Engineer: How does the starting design, an antibody Fv, sit on its target, a carrier domain-containing protein from Streptomyces?

Target sequence: MTSSTGTPALNEDETRSKVYAIVGAMAPAGDATLTDDTELFADLAYDSLRLIELTLALEEGFGLGELAQERTATVTTLGDIVRLVTEVRRETEARRAEAGR

Starting design: VH: DVQLQESGPSLVKPSQTLSLTCSVTGDSITRGLGSWIRKFPGNRLEYMGFVLYGGSTNYNPSLKSRISITRDTSKNQYYLDLNSVTTEDTATYYCANKGFAYWGQGTLVTVSA VL: DIVLTQSPATLSVTPGNSVSLSCRASQSINTNLHWYQQKSHESPRLLIKYASTLQSGIPSRFSGSGSGTDFTLSINSVETEDFGMYFCQQTLGLPFTFGGGTKLEIK

Modelled complex:
Amino acid sequence: MTSSTGTPALNEDETRSKVYAIVGAMAPAGDATLTDDTELFADLAYDSLRLIELTLALEEGFGLGELAQERTATVTTLGDIVRLVTEVRRETEARRAEAGR
Amino acid sequence: DVQLQESGPSLVKPSQTLSLTCSVTGDSITRGLGSWIRKFPGNRLEYMGFVLYGGSTNYNPSLKSRISITRDTSKNQYYLDLNSVTTEDTATYYCANKGFAYWGQGTLVTVSA
Amino acid sequence: DIVLTQSPATLSVTPGNSVSLSCRASQSINTNLHWYQQKSHESPRLLIKYASTLQSGIPSRFSGSGSGTDFTLSINSVETEDFGMYFCQQTLGLPFTFGGGTKLEIK
């Protein structure tokens, strides 16, 4: 039996799948095929309020603390979100490892 | 049912700080988005800003650095401070939860010498 | 700032008749426009979100339409409790902005 724990590609695939599900469910318009290049505003008709609500949903869905606005301000695509969430999850795991010492 | 209630002084002198509290019942603000909006005489609505549960804020640039919006998730409350008020800040002040989904009854604040 | 222009400023109507209220945006906001009702001494109440989606608990005589820059709130067979102020709001861009309002009053 091999664990997928700590395998970057598997963690990113899980993160991508969940991000796609949340973003797609919240999109006010658009039935475009979702890819990392899909743009939240241009392709999915997101607005600023919906982007804020999306970050709240992502924080809850992934058990994260509040994402800094300067980090979310540069988000334009689904790929940007996947990278941001992956990075924050890694940071959160690192802090827990240090605190558990 | 979600309910919001604004509270604070109804009369404030020019140059003072206007401080208001928004008490939320029927829902938790621990993952919340709280907004402040005001309505001037003549029925003009102005978005003032919002605060997220973790403390991050967005403010209308029209208020520059005069505005501070905070929250206390343990008390289930949002707060508004508006510094250096003038008579032009006379308005009915509203808080709203989940962006603009649920609004309080509003509180009229008059700024007068 | 994205400017929302509501027209007419005042609309007089006899109960039972139908009306349409206009909101025009200074730039395309797709469908990111919301409608609120505010009666005297009450808080604003969300009626329509995202141009055409009726909020839960709002009577079906209210409907919204439009996209881009031109939006309409329609009230089919106005009832006496419908009189009051109506505001549109955009949430595409910060700062969020509201229209100047339309007063719906009895003729």
């Amino acid at each position: 039996m091999t664990s997928s724990t700590g395998t970057p590609a598997l963690n990113e695939d899980e993160t991508r799948s969940k991000v796609y599900a949340i973003v797609g469910a919240m999109a006010p318009a658009g039935d475009a095929t979702l890819t990392d290049d899909t743009e939240l505003f241009a392709d999915l008709a997101y607005d600023s309020l919906r982007l804020i609500e999306l970050t709240l949903a992502l924080e809850e869905g992934f058990g994260l603390g509040e994402l800094a606005q300067e980090r979310t301000a540069t988000v334009t695509t689904l790929g940007d979100i996947v990278r941001l969430v992956t990075e924050v999850r890694r940071e959160t795991e690192a802090r827990r490892a240090e605190a558990g010492r | 049912d979600v309910q919001l209630q604004e509270s604070g002084p109804s009369l404030v002198k020019p140059s003072q700080t206007l401080s208001l509290t928004c008490s939320v019942t029927g829902d938790s603000i621990t993952r919340g988005l709280g907004s402040w909006i005001r309505k001037f005489p003549g029925n003009r609505l102005e978005y003032m800003g919002f605060v997220l549960y973790g403390g991050s804020t967005n403010y209308n640039p029209s208020l520059k650095s005069r505005i501070s919006i905070t929250r206390d998730t343990s008390k289930n409350q949002y707060y508004l401070d508006l510094n250096s008020v003038t008579t032009e800040d006379t308005a009915t002040y509203y808080c709203a939860n989940k962006g603009f989904a649920y609004w309080g009854q509003g509180t009229l604040v008059t700024v007068s010498a | 700032d994205i400017v929302l222009t509501q027209s007419p400023a005042t609309l007089s109507v006899t109960p039972g008749n139908s009306v349409s209220l206009s909101c025009r945006a200074s730039q395309s906001i797709n469908t990111n426009l919301h409608w609120y009702q505010q009666k005297s001494h009450e808080s604003p109440r969300l009626l329509i979100k995202y141009a055409s989606t009726l909020q839960s608990g709002i009577p079906s005589r209210f409907s919204g339409s439009g996209s881009g820059t031109d939006f309409t709130l329609s009230i089919n067979s106005v009832e006496t409790e419908d009189f009051g102020m109506y505001f549109c709001q955009q949430t595409l861009g910060l700062p969020f902005t509201f229209g100047g309002g339309t007063k719906l009053e009895i003729k």

Analyst: Taking H: and L: for the heavy and light chains, each numbered sequentially, and leaving target residues unprefixed, there are two main footholds. CDR-H2 lies along Glu66 and Gln69, with H:Tyr53 reaching Leu56 and Glu59. CDR-L3 hydrogen-bonds to Asp47 and the start of a helix at Ser48 and Leu49. Between them, hydrophobic side chains cover Leu49 and Ile52. All structures and changes in binding here are computed, not measured.

Engineer: What does L:p.Tyr50Trp do?

Analyst: Predicted affinity falls sharply. This CDR-L2 tyrosine packs against Arg50 and hydrogen-bonds to it, whereas the tryptophan design has no reliable pose. The larger ring may not fit, so the start remains the reference.

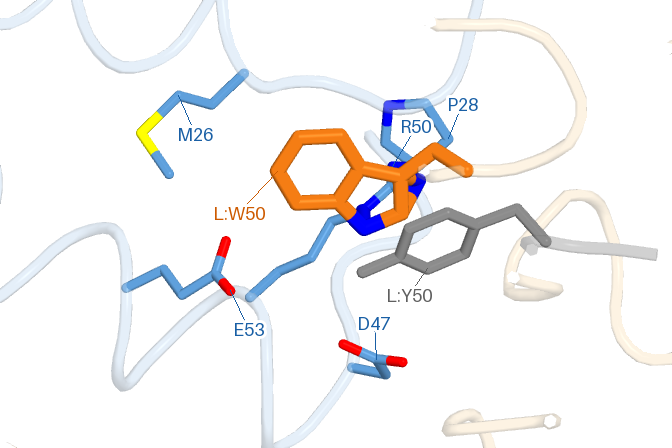
L:p.Tyr50Trp near Pro28, Asp47 and Arg50, with the old side chain gray, the new one orange and target residues blue. The close-ups each come from a single predicted structure, whose polar contacts are dashed; the text follows the consensus of the predictions, so the two can differ.

Engineer: And H:p.Ser56Arg with H:p.Thr57Ser?

Analyst: That design is predicted to bind far worse and is dropped. In CDR-H2, H:Ser56 hydrogen-bonds to Glu66 and the H:Thr57 backbone to Gln69; afterwards, the pose is uncertain. Arginine might crowd the loop despite the nearby acid, but neither substitution can be blamed alone.

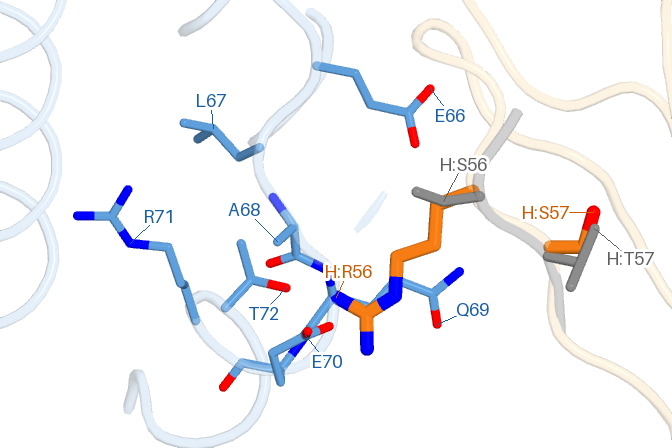
H:p.Ser56Arg and H:p.Thr57Ser near Glu66 and Gln69, laid onto the earlier design's pose.

Engineer: How about H:p.Leu33Met with L:p.Gly93Asp?

Analyst: Predicted affinity rises, and both enter the reference. In CDR-H1, leucine meets Ile52, while the longer, flexible methionine also reaches Leu49. Position L:93 in CDR-L3 only grazes Ser48 either way. Better hydrophobic coverage is a plausible cause, though this design cannot separate the two.

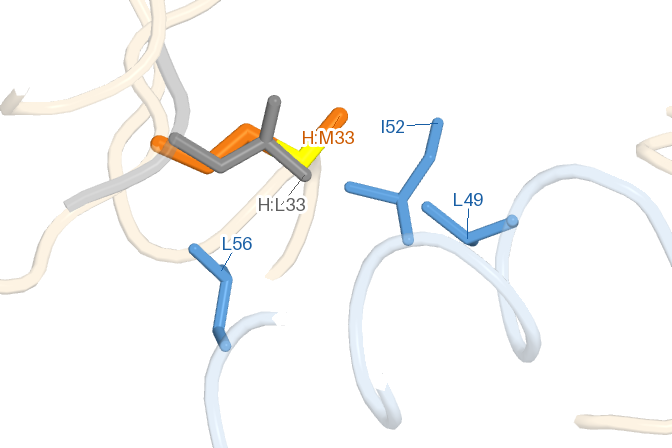
H:p.Leu33Met beside Leu49, Ile52 and Leu56.

Engineer: What happens with H:p.Thr30Arg?

Analyst: It is inferior by the score, so threonine stays. Neither residue at this CDR-H1 position keeps a steady hold on the target, and the contacts do not explain the loss.

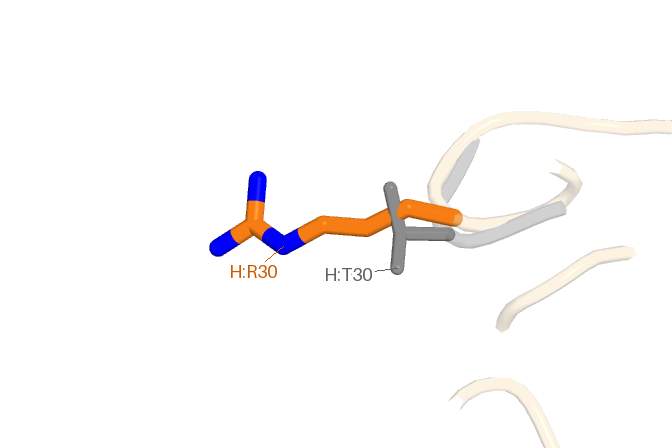
H:p.Thr30Arg, with no target residue close enough to draw.

Engineer: And H:p.Gly54Asp?

Analyst: Predicted affinity falls steeply, and the reference stands. The glycine backbone in CDR-H2 hydrogen-bonds to Glu66, but with aspartate the complex cannot be placed with confidence. Like charges may repel, or the turn may need glycine's flexibility.

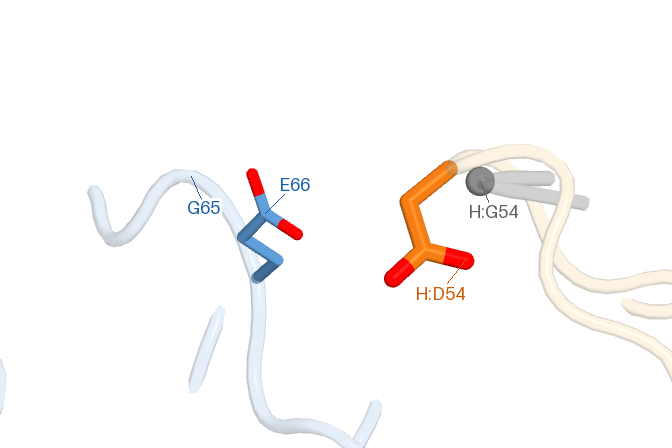
H:p.Gly54Asp beside Gly65 and Glu66.

Engineer: What comes of L:p.Asn32Ser?

Analyst: It is predicted to bind better and becomes the reference. Asparagine in CDR-L1 merely rests against Asp47, while serine adds a hydrogen bond. L:Tyr50 now also bonds to and packs against Asp47, and L:Thr91 regains a backbone bond to Leu49. A small hydroxyl seems to suit the carboxylate and let neighbours settle around it.

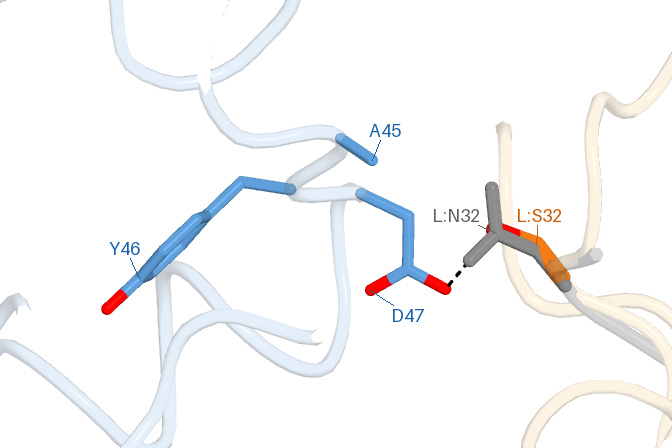
L:p.Asn32Ser beside Ala45, Tyr46 and Asp47.

Engineer: What if L:p.Asp93Gly restores the original residue?

Analyst: Predicted affinity is about level, so the reference keeps aspartate. Both residues just brush Ser48; elsewhere, H:Ser56 gains contact with Gln69 and H:Arg31 loses contact with Glu60. This suggests that H:Met33 supplied the earlier paired gain.

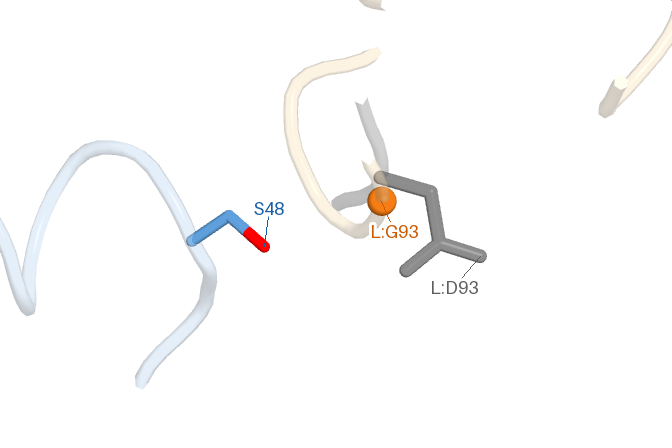
L:p.Asp93Gly near Ser48.

Engineer: How does L:p.Thr91Tyr fare?

Analyst: It is predicted to bind worse and is set aside. Threonine in CDR-L3 hydrogen-bonds to Asp47 and, backbone to backbone, to Ser48 and Leu49. Tyrosine packs against Asp47 and Leu49 but keeps only the Leu49 bond. Although H:Phe100 gains packing on Leu49, H:Met33 loses Ile52 and L:Tyr50 loses Asp47, as if the ring pushes the surfaces out of register.

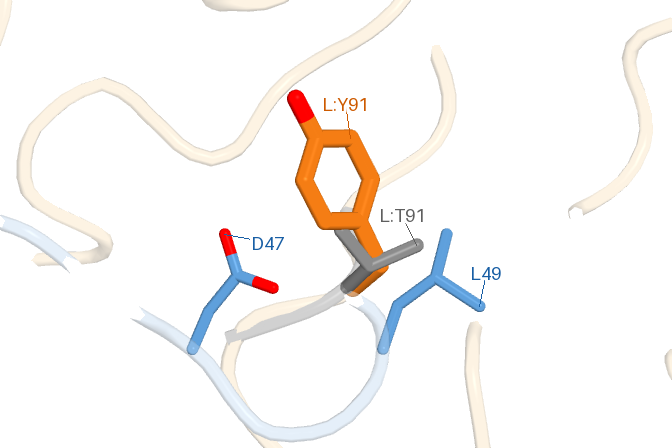
L:p.Thr91Tyr beside Asp47 and Leu49.

Engineer: And H:p.Leu52Ala together with L:p.Thr91Glu?

Analyst: The pair is far inferior by the score and is not kept. H:Leu52 in CDR-H2 covers Ile52 and Glu66 in the reference, and L:Thr91 bonds to Asp47; the new design has no dependable pose. Alanine could leave a gap and glutamate could repel Asp47, but their shares are unknown.

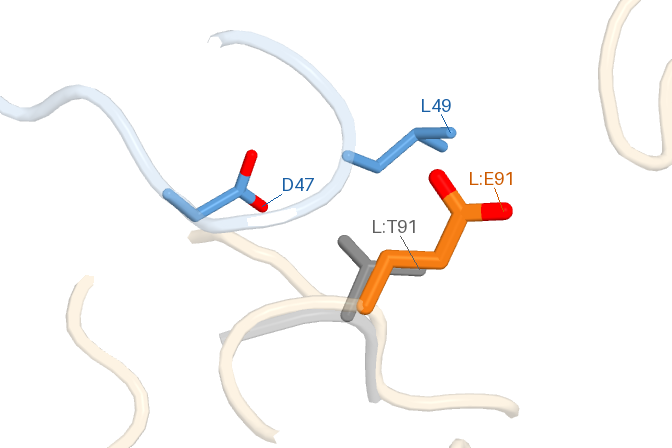
L:p.Thr91Glu near Asp47 and Leu49, laid onto the earlier design's pose.

Engineer: What about H:p.Ser56Ala?

Analyst: It is predicted to bind about as well, and serine stays. Alanine loses the side-chain hydrogen bond to Glu66 but preserves the backbone one. The hydroxyl therefore looks dispensable, at least with another small residue in its place.

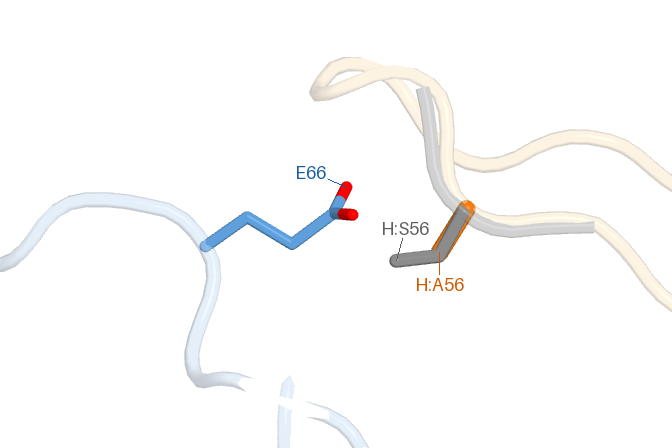
H:p.Ser56Ala beside Glu66.

Engineer: What follows from H:p.Leu52Phe with L:p.Phe96Trp?

Analyst: By the score it is roughly a tie, and neither is adopted. H:Phe52 adds Leu56 to the leucine's contacts. In CDR-L3, L:Trp96 keeps Leu49, reaches Ile52 and trades packing on Ser48 for a hydrogen bond, while the L:Thr91 backbone gains a bond to Ser48. However, H:Met33 loses Leu49 and H:Ser56 loses its backbone bond to Glu66, so gains and losses may cancel.

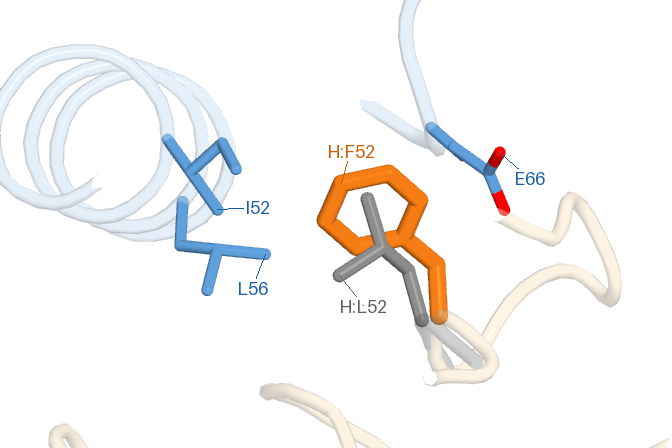
H:p.Leu52Phe beside Ile52, Leu56 and Glu66.

Engineer: And L:p.Leu92Asn?

Analyst: Predicted affinity falls, leaving the reference unchanged. This CDR-L3 position keeps its backbone bonds to Ser48, but asparagine loses leucine's packing against Asp47. The nonpolar side chain apparently contributes, even beside a charged residue.

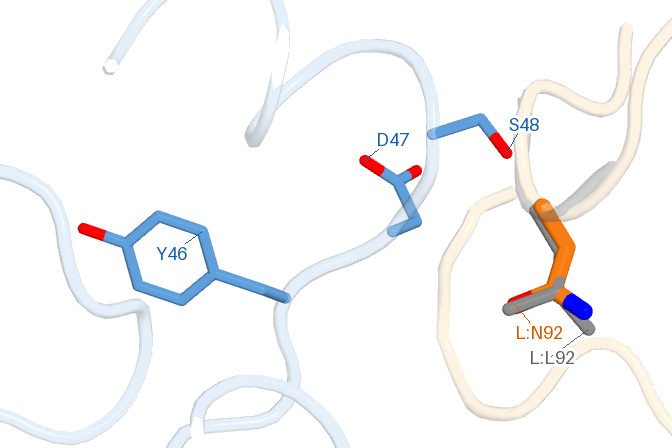
L:p.Leu92Asn near Tyr46, Asp47 and Ser48.

Engineer: What does H:p.Phe50Leu give?

Analyst: A design predicted to bind much worse, so phenylalanine stays. Both side chains touch Ile52, but with leucine, H:Leu52 leaves Glu66 and H:Tyr53 loses its hydrogen bonds to Glu59 and the Glu66 backbone. The ring probably props CDR-H2 in place, a role its own target contact would not reveal.

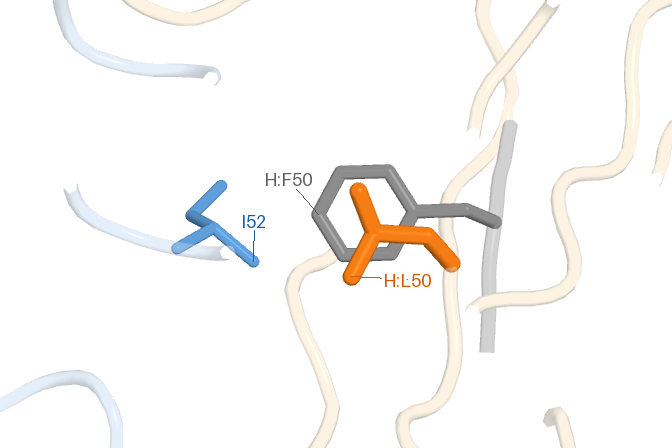
H:p.Phe50Leu beside Ile52.

Engineer: How about H:p.Phe100Val?

Analyst: Predicted affinity hardly moves, and the reference is retained. The CDR-H3 phenylalanine only skims Leu49 in this reference, and valine makes no lasting contact, so there seems little to lose.

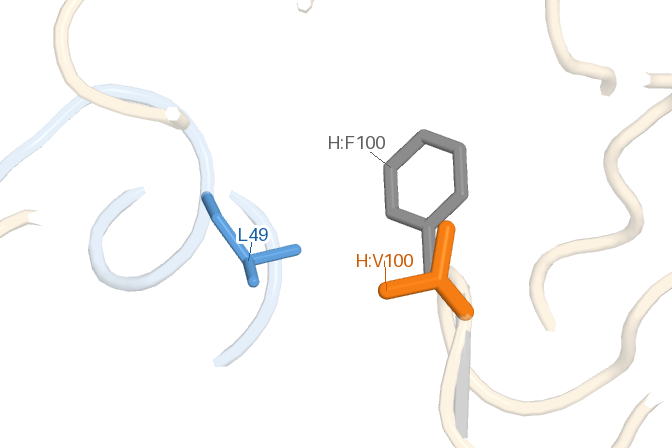
H:p.Phe100Val near Leu49.

Engineer: And L:p.Tyr50Thr?

Analyst: It is superior by the score and becomes the reference. Threonine gives up the tyrosine's bond to Asp47 and its packing against Asp47 and Arg50. It touches Pro28 instead, and H:Phe100 settles onto Leu49. Together with the tryptophan result, this suggests that less bulk here allows a better fit, outweighing a lost hydrogen bond.

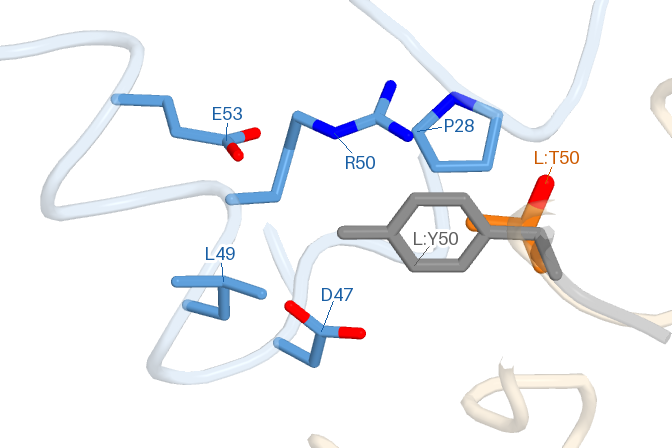
L:p.Tyr50Thr near Pro28, Asp47, Leu49, Arg50 and Glu53.

Engineer: Which design is best overall?

Analyst: That last one, carrying H:p.Leu33Met, L:p.Asn32Ser, L:p.Tyr50Thr and L:p.Gly93Asp. It is predicted to bind far better than the start, with a confidently modelled interface.

Final design: VH: DVQLQESGPSLVKPSQTLSLTCSVTGDSITRGMGSWIRKFPGNRLEYMGFVLYGGSTNYNPSLKSRISITRDTSKNQYYLDLNSVTTEDTATYYCANKGFAYWGQGTLVTVSA VL: DIVLTQSPATLSVTPGNSVSLSCRASQSINTSLHWYQQKSHESPRLLIKTASTLQSGIPSRFSGSGSGTDFTLSINSVETEDFGMYFCQQTLDLPFTFGGGTKLEIK

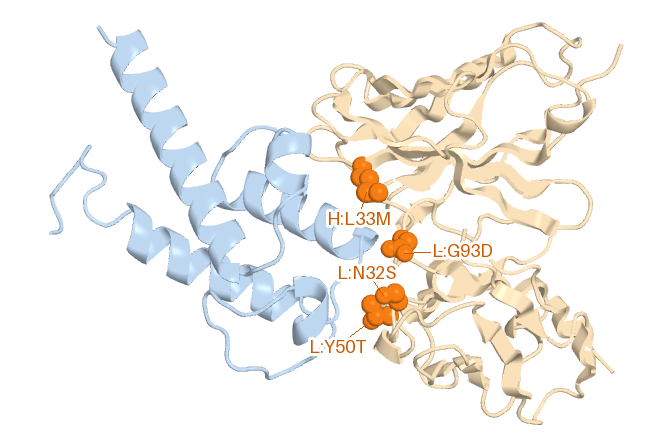
The whole final complex, with the target pale blue, the binder pale orange and side chains that differ from the start as orange spheres.

Engineer: So what does this target want from a binder?

Analyst: Around Asp47, the predictions favor small hydroxyl side chains at L:32 and L:91, with leucine at L:92 and the CDR-L3 backbone paired to Ser48 and Leu49. Over Leu49 and Ile52 they favor hydrophobic cover from H:Met33, H:Phe50 and L:Phe96. Along Glu66, they favor an undisturbed CDR-H2, with a sizeable nonpolar residue at H:52, H:Tyr53 bonding to Glu59, glycine at H:54 and a small residue at H:56. Compact threonine suits L:50, while L:93 and H:100 appear tolerant.

The predictions argue against large rings at L:50 and L:91, shrinking H:Phe50, a polar amide at L:92 and arginine at H:30. Acidic side chains facing Glu66 or Asp47 also look unfavorable, though the one facing Asp47 appears only in a paired substitution.